# Fitting a helical minibinder to a GFA family protein

A tyrosine on a loop of the target offers a binder two things at once: an aromatic ring to lean on and a hydroxyl for hydrogen bonding. The target is a GFA family protein from Burkholderiales, and the site also includes hydrophobic side chains on nearby strands.

Target sequence: MTSNGTCHCGAIAYAFDGDPVQVLNCHCTMCRTMNGGAFSTYVVIPSQTLRFIRGEADLGAYTVTERTSKHFCPHCATPLFNANPTTYPGLRMLYLGTLRDAAQLRPAINIYCDSKLAWTDNIADMRNVAEGPRRGQAASPASGAS

Starting minibinder, 83 residues: NKSKKDKKKEFKQFLKEMLEIIAEAIKNGASAEDYKRAAEFFKERGEKLKPNVDEDLIEMYEFYILVLEQKIKELKEEEKRKQ

Modelled complex:
Amino acid sequence: MTSNGTCHCGAIAYAFDGDPVQVLNCHCTMCRTMNGGAFSTYVVIPSQTLRFIRGEADLGAYTVTERTSKHFCPHCATPLFNANPTTYPGLRMLYLGTLRDAAQLRPAINIYCDSKLAWTDNIADMRNVAEGPRRGQAASPASGAS
Amino acid sequence: NKSKKDKKKEFKQFLKEMLEIIAEAIKNGASAEDYKRAAEFFKERGEKLKPNVDEDLIEMYEFYILVLEQKIKELKEEEKRKQ
Repeated sequence: MTSNGTCHCGAIAYAFDGDPVQVLNCHCTMCRTMNGGAFSTYVVIPSQTLRFIRGEADLGAYTVTERTSKHFCPHCATPLFNANPTTYPGLRMLYLGTLRDAAQLRPAINIYCDSKLAWTDNIADMRNVAEGPRRGQAASPASGAS
Repeated sequence: NKSKKDKKKEFKQFLKEMLEIIAEAIKNGASAEDYKRAAEFFKERGEKLKPNVDEDLIEMYEFYILVLEQKIKELKEEEKRKQ
């Protein structure tokens, strides 16, 4: 099985072969700040299964800590993967949102829950609007989809 | 007996072996029992090696154990759903 990913603008594209080692949500404060979201969802793969279809030479890198680098598209700022060769040698942490088949890559584990934003437990219970920010049109609660 | 440097090197080699076995198990579609056996084997050895290594290496070891335990849980749940 081959999984495909791309940045928002399409300048960088990649693939990985086989199933992930794991799919997880990281709730640590660094991931929240670094990516500007409530948490980061990573698809963890063996590094040798990752290959670039285009744009590898253009890939940006930002040193988050001495041990962690964030790799991104310099044209559209899309983060593609993190690497930590000291602590997590042989792994790549792909950003789920860049993968075409993201719906099939369900997170199984939440890590760093001590810093998790408590309201993330109740996202489905918030007011749901089917399209755009509009009054009067309720979205159906998630039914039958996992 | 062994120096701190030698124990760190041994633990790094152990982590490399864990990843190789996990990756092979995923590639070959290993069973819940296969993952359980791997987890037991790695825990027995890993707990003996942990006391003299840095937190970073311990974190990686703990992550691999968590991966194995989650694979076991998922495969057992699938087996129940197929019955």

All structures and effects on binding described here are inferred by computation, and none is measured.

The binder's third helix runs from that tyrosine, Y88, across target L24 and V44 to I109, while its first helix meets target V21 and L91. Each mutant carries one or more swaps and is compared with the template, the best design so far.

## Along the third helix and its neighbor

What does E74L do, late in the binder's third helix?

Result: It is expected to reduce affinity and is set aside. Glutamate grazes target Q22 and A108, whereas leucine grazes only A108. The swap probably leaves a hydrophobic group exposed with little packing in return.

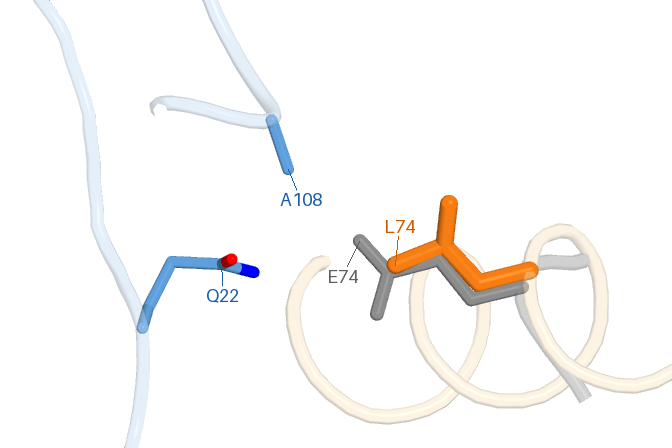
E74L beside target Q22 and A108, with the old side chain gray, the new one orange and target residues blue. Only one of the repeated predictions is pictured each time, with dashes for its possible hydrogen bonds; the text goes by what most predictions agree on, which may be fewer bonds.

How does I26M/D56Y/E59R fare, spanning both contacting helices?

Result: This mutant is predicted to weaken binding greatly, and it cannot be placed reliably on the target. In the template, which stays, I26 rests on target D19 and V21, D56 forms a salt bridge with target R67, and E59 hydrogen-bonds to target Y88. Disturbing any of these could be responsible.

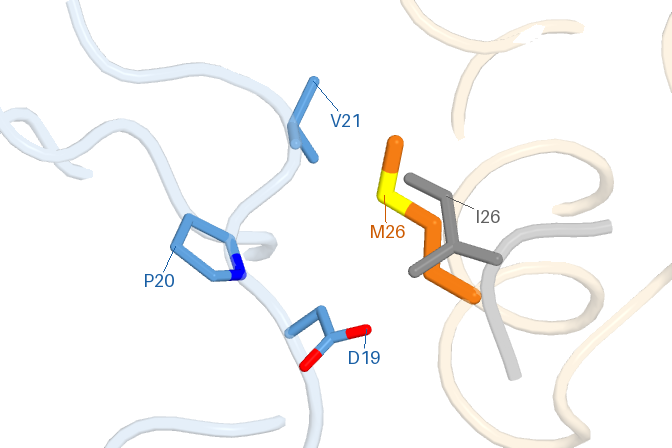
I26M with target D19, P20 and V21.

What about I26Y/M60W/V67S, which brings in two aromatic rings and a serine?

Result: The swaps are expected to reduce affinity sharply and are dropped. Binder M60 originally lies against target Y88 and L91, and binder V67 against target V21 and Q22. Crowding by the rings or lost valine packing is plausible, but the mutant's position is too uncertain to tell.

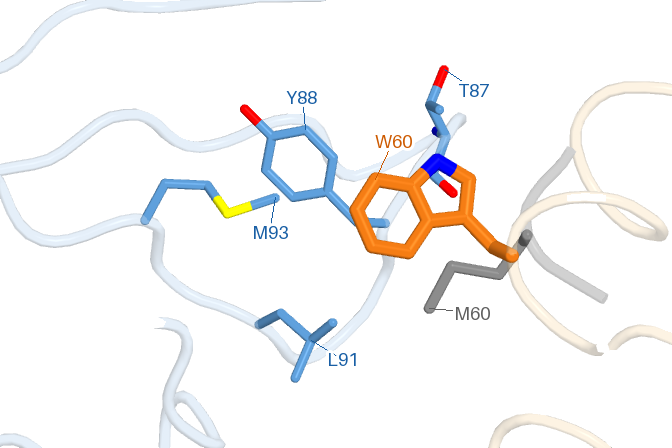
M60W with target T87, Y88, L91 and M93.

What happens with D56Y/V67L/E74L, all on the third helix?

Result: Binding is predicted to weaken greatly, with no dependable bound arrangement, so the template stands. Tyrosine cannot keep the salt bridge to target R67, and leucine may fit less well than valine against target V21 and Q22. Only E74L has been tried alone.

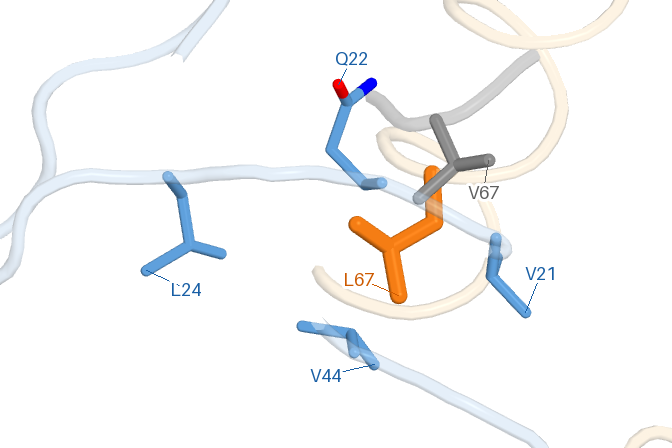
V67L with target V21, Q22, L24 and V44.

## The tyrosine loop and the adjoining strands

How does M60N, a shorter and polar side chain, affect the third helix's fit?

Result: It is predicted to strengthen binding greatly and becomes the template. Methionine's packing against target Y88 and L91 gives way to asparagine resting on target T87 and hydrogen-bonding to its backbone. Binder D56 also gains a hydrogen bond to T87, binder E59 settles against that threonine, and binder F63 reaches target L91. Loops often expose backbone polar groups, and a short amide that pairs with one may seat the whole helix better.

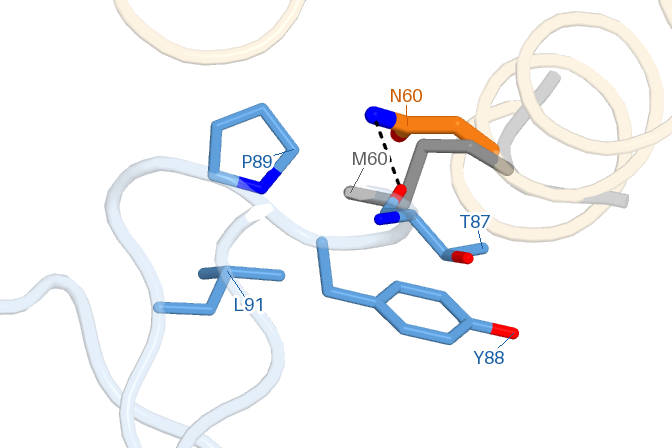
M60N with target T87, Y88, P89 and L91.

What follows from F63I, one helical turn along?

Result: Expected affinity falls steeply, so phenylalanine stays. Its ring spans target V44, Y88 and L91, while isoleucine only brushes Y88. Binder N60 gains contact with Y88, but binder E59 loses target T87. Hydrophobicity alone seems insufficient without the reach of a ring.

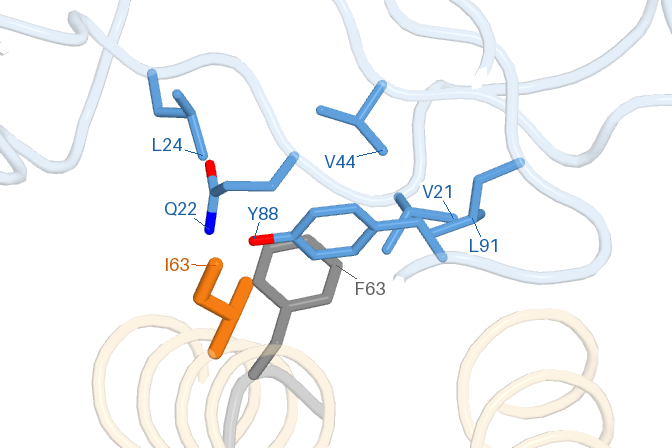
F63I with target V21, Q22, L24, V44, Y88 and L91.

And L66Y, which adds a ring another turn along?

Result: This swap is predicted to weaken binding greatly and is discarded. Both side chains lie on target I109, but elsewhere binder D56 loses its hydrogen bond to target T87, and binder Q70 leaves target A108. Binder F63 trades target L91 for V21 and Q22. The bulkier tyrosine may push the helix out of place.

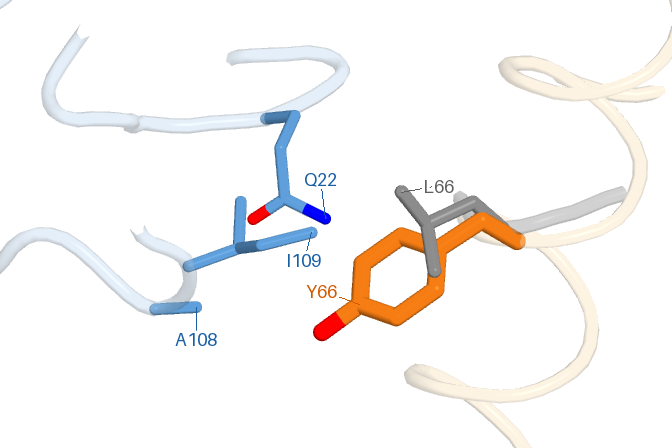
L66Y with target Q22, A108 and I109.

What does D56L/N60K/E74K do, making the third helix more positive?

Result: It is expected to reduce affinity severely, and the template is kept. No trustworthy placement emerges. Leucine cannot reproduce aspartate's polar bonds to target R67 and T87, and lysine may be too long to mimic binder N60, though the effects cannot be separated.

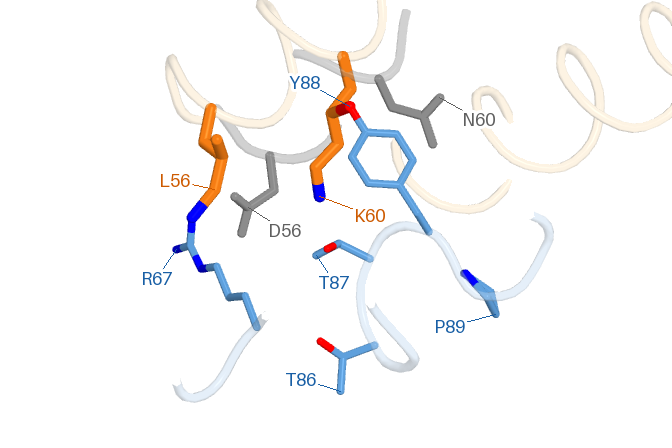
N60K and D56L with target R67, T86, T87, Y88 and P89.

## The rim and the surface beyond it

What if E74D shortens the acid at the binder's rim?

Result: Predicted binding is essentially unchanged, and glutamate stays. Either acid just skims target A108, while binder Q70 picks up contact with target Q22. Set beside E74L, this suggests that polarity or charge matters more here than length.

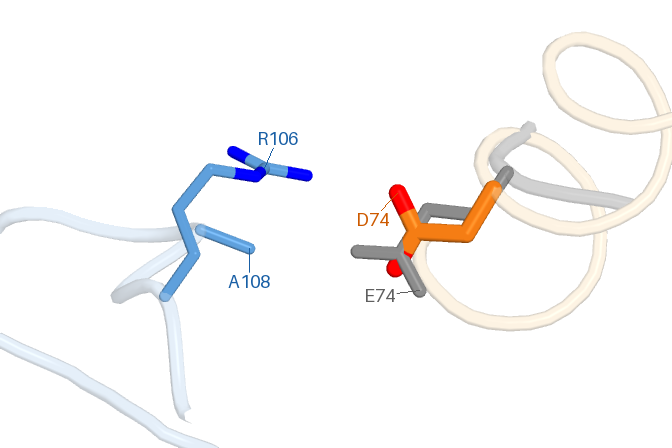
E74D with target R106 and A108.

How does L49K, on the binder's second helix, turn out?

Result: Affinity is expected to stay about level, so the template is unchanged. Neither side chain makes lasting contact with the target, which may explain the tolerance.

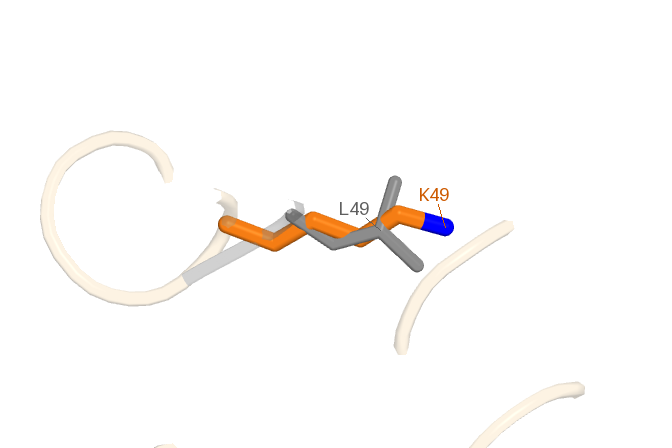
L49K, with no target residue near enough to draw.

What comes of D56N/E59R/E74Q, replacing three acids on the third helix?

Result: The combination is predicted to weaken binding and is not kept. Binder N56 hydrogen-bonds to the backbone of target T86 but lacks the salt bridge to R67. Binder R59 still lies on target T87 and Y88, without the hydrogen bond, and Q74 only skims target A108. Binder N60 gains contact with target Y88. Lost charge pairing is a plausible cause.

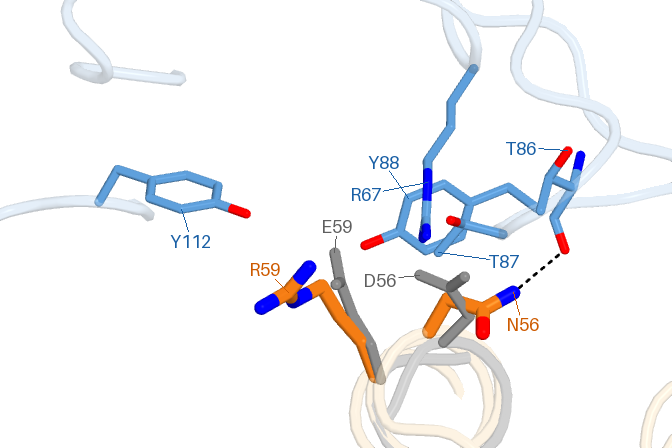
D56N and E59R with target R67, T86, T87, Y88 and Y112.

How does K8Q/Q70T/L75A, on the first and third helices, compare?

Result: It is expected to enhance affinity, and all three swaps enter the template. Binder T70 keeps glutamine's contact with target I109 but not A108, and binder Y64 now meets target L91. Positions 8 and 75 have no sustained target contact before or after. Compact threonine may suit I109, but no swap is isolated.

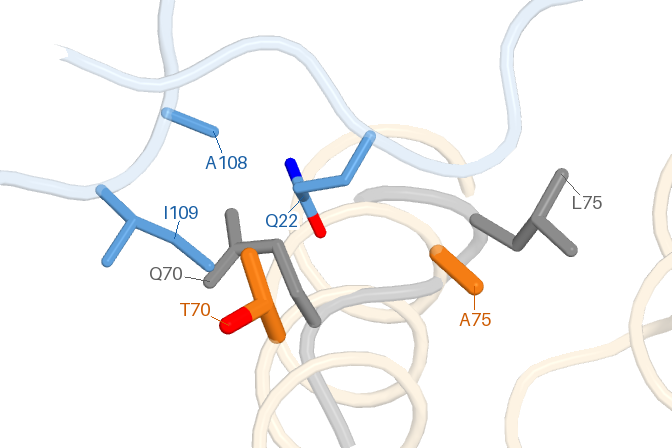
Q70T and L75A with target Q22, A108 and I109.

What about K5E/E78A/R81A, near the binder's two ends?

Result: Little change in binding is predicted, and the swaps are left out. Old and new side chains alike lack steady target contacts, so these charges probably contribute little to recognition.

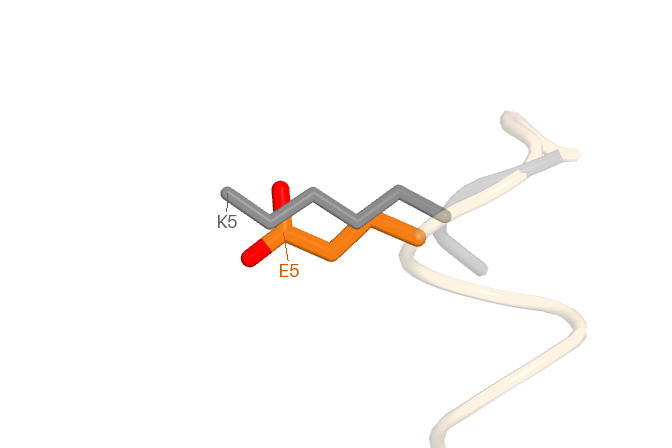
K5E, with no target residue close enough to show.

What does L68V do in the middle of the third helix?

Result: Expected affinity is about the same, and leucine remains. Unlike its binder neighbor V67, position 68 does not engage the target with either side chain. Adjacent residues on a helix point about 100 degrees apart.

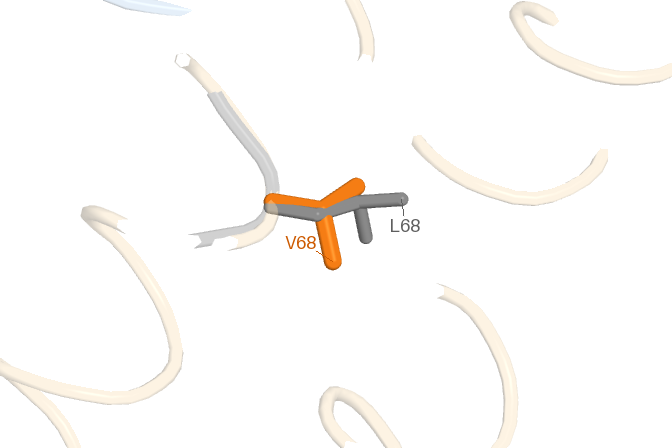
L68V, with no target residue within drawing range.

## Around the loop and across to the first helix

How does D56S/N60H/Y64L fare, along one face of the third helix?

Result: It is expected to reduce affinity, so the template holds. Serine touches target T87 but gives up aspartate's salt bridge and hydrogen bond, and leucine loses tyrosine's contact with target L91. Histidine keeps the bond to the T87 backbone and adds target Y88 and P89. Extra contacts at one position evidently do not guarantee an overall gain.

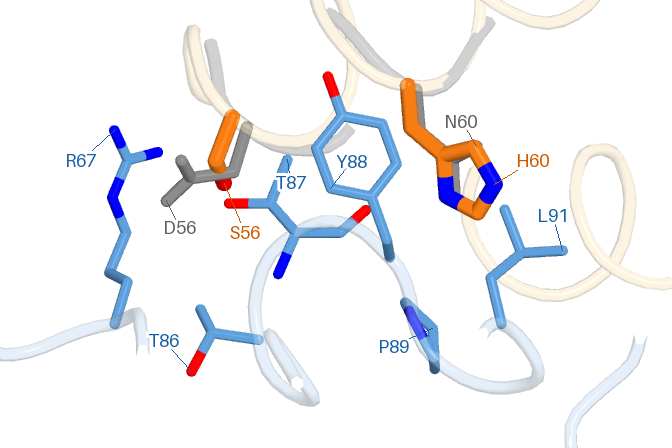
N60H and D56S with target R67, T86, T87, Y88, P89 and L91.

What happens with A23V/L49K/I58Q, one swap on each helix?

Result: This mutant is predicted to strengthen binding and becomes the template. Valine sits against target P46, which alanine hardly reaches, while binder positions 49 and 58 stay off the interface. Binder L19 loses target G90, and binder F63 and Y64 lose target L91. The valine is a plausible contributor, since L49K alone makes little difference, but I58Q cannot be ruled out.

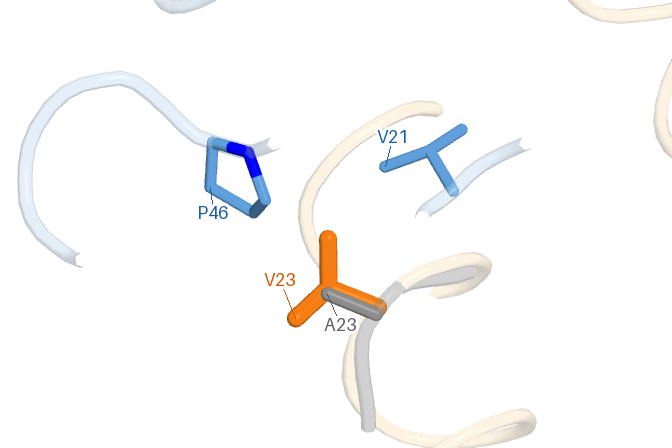
A23V with target V21 and P46.

What does E59D do, shortening an acid early in the third helix?

Result: Binding is predicted to stay much the same, and glutamate is retained. Aspartate loses the packing and hydrogen bond with target Y88 and only brushes T87, while binder F63 regains target L91. That hydrogen bond may be dispensable, or its loss may be offset.

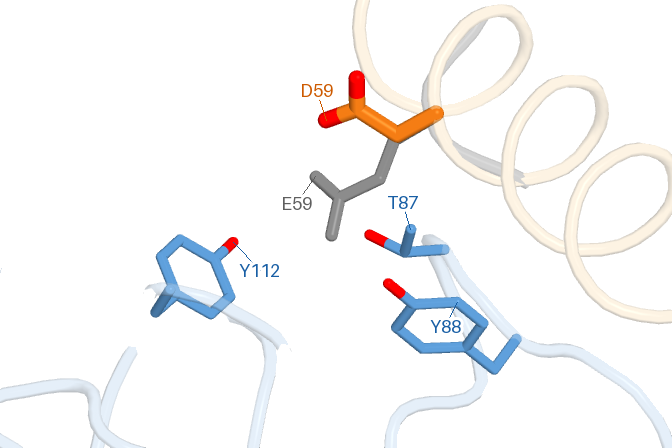
E59D with target T87, Y88 and Y112.

## The whole interface

The best design overall carries K8Q/A23V/L49K/I58Q/M60N/Q70T/L75A. Together these swaps are expected to enhance affinity greatly over the start, and the interface is modelled with confidence.

Its sequence: NKSKKDKQKEFKQFLKEMLEIIVEAIKNGASAEDYKRAAEFFKERGEKKKPNVDEDLQENYEFYILVLETKIKEAKEEEKRKQ

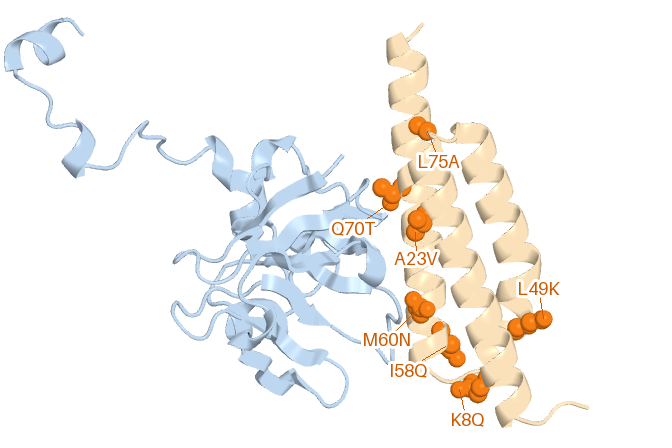
The final complex, with the target pale blue, the binder pale orange and side chains that differ from the start as orange spheres.

At the target's tyrosine loop, the predictions favor short polar side chains. The clearest case is asparagine at binder position 60, bonded to the backbone of target T87. Aspartate at 56, paired with target R67, also appears preferred, although it is only ever replaced alongside other swaps. Position 59 accepts either acid.

Over the strands, the predictions favor closely fitted hydrophobic groups: phenylalanine at 63 against target L24, V44 and the adjoining Y88, and leucine at 66 against I109. Valine at 23 and threonine at 70 are supported only as parts of combinations. Binder L19, I26 and V67 complete the packing, and K71 bonds to the backbone of target V21.

The predictions argue against trading the ring at 63 for isoleucine, enlarging 66 to tyrosine, placing leucine at 74, or removing several of the third helix's target-facing acids at once.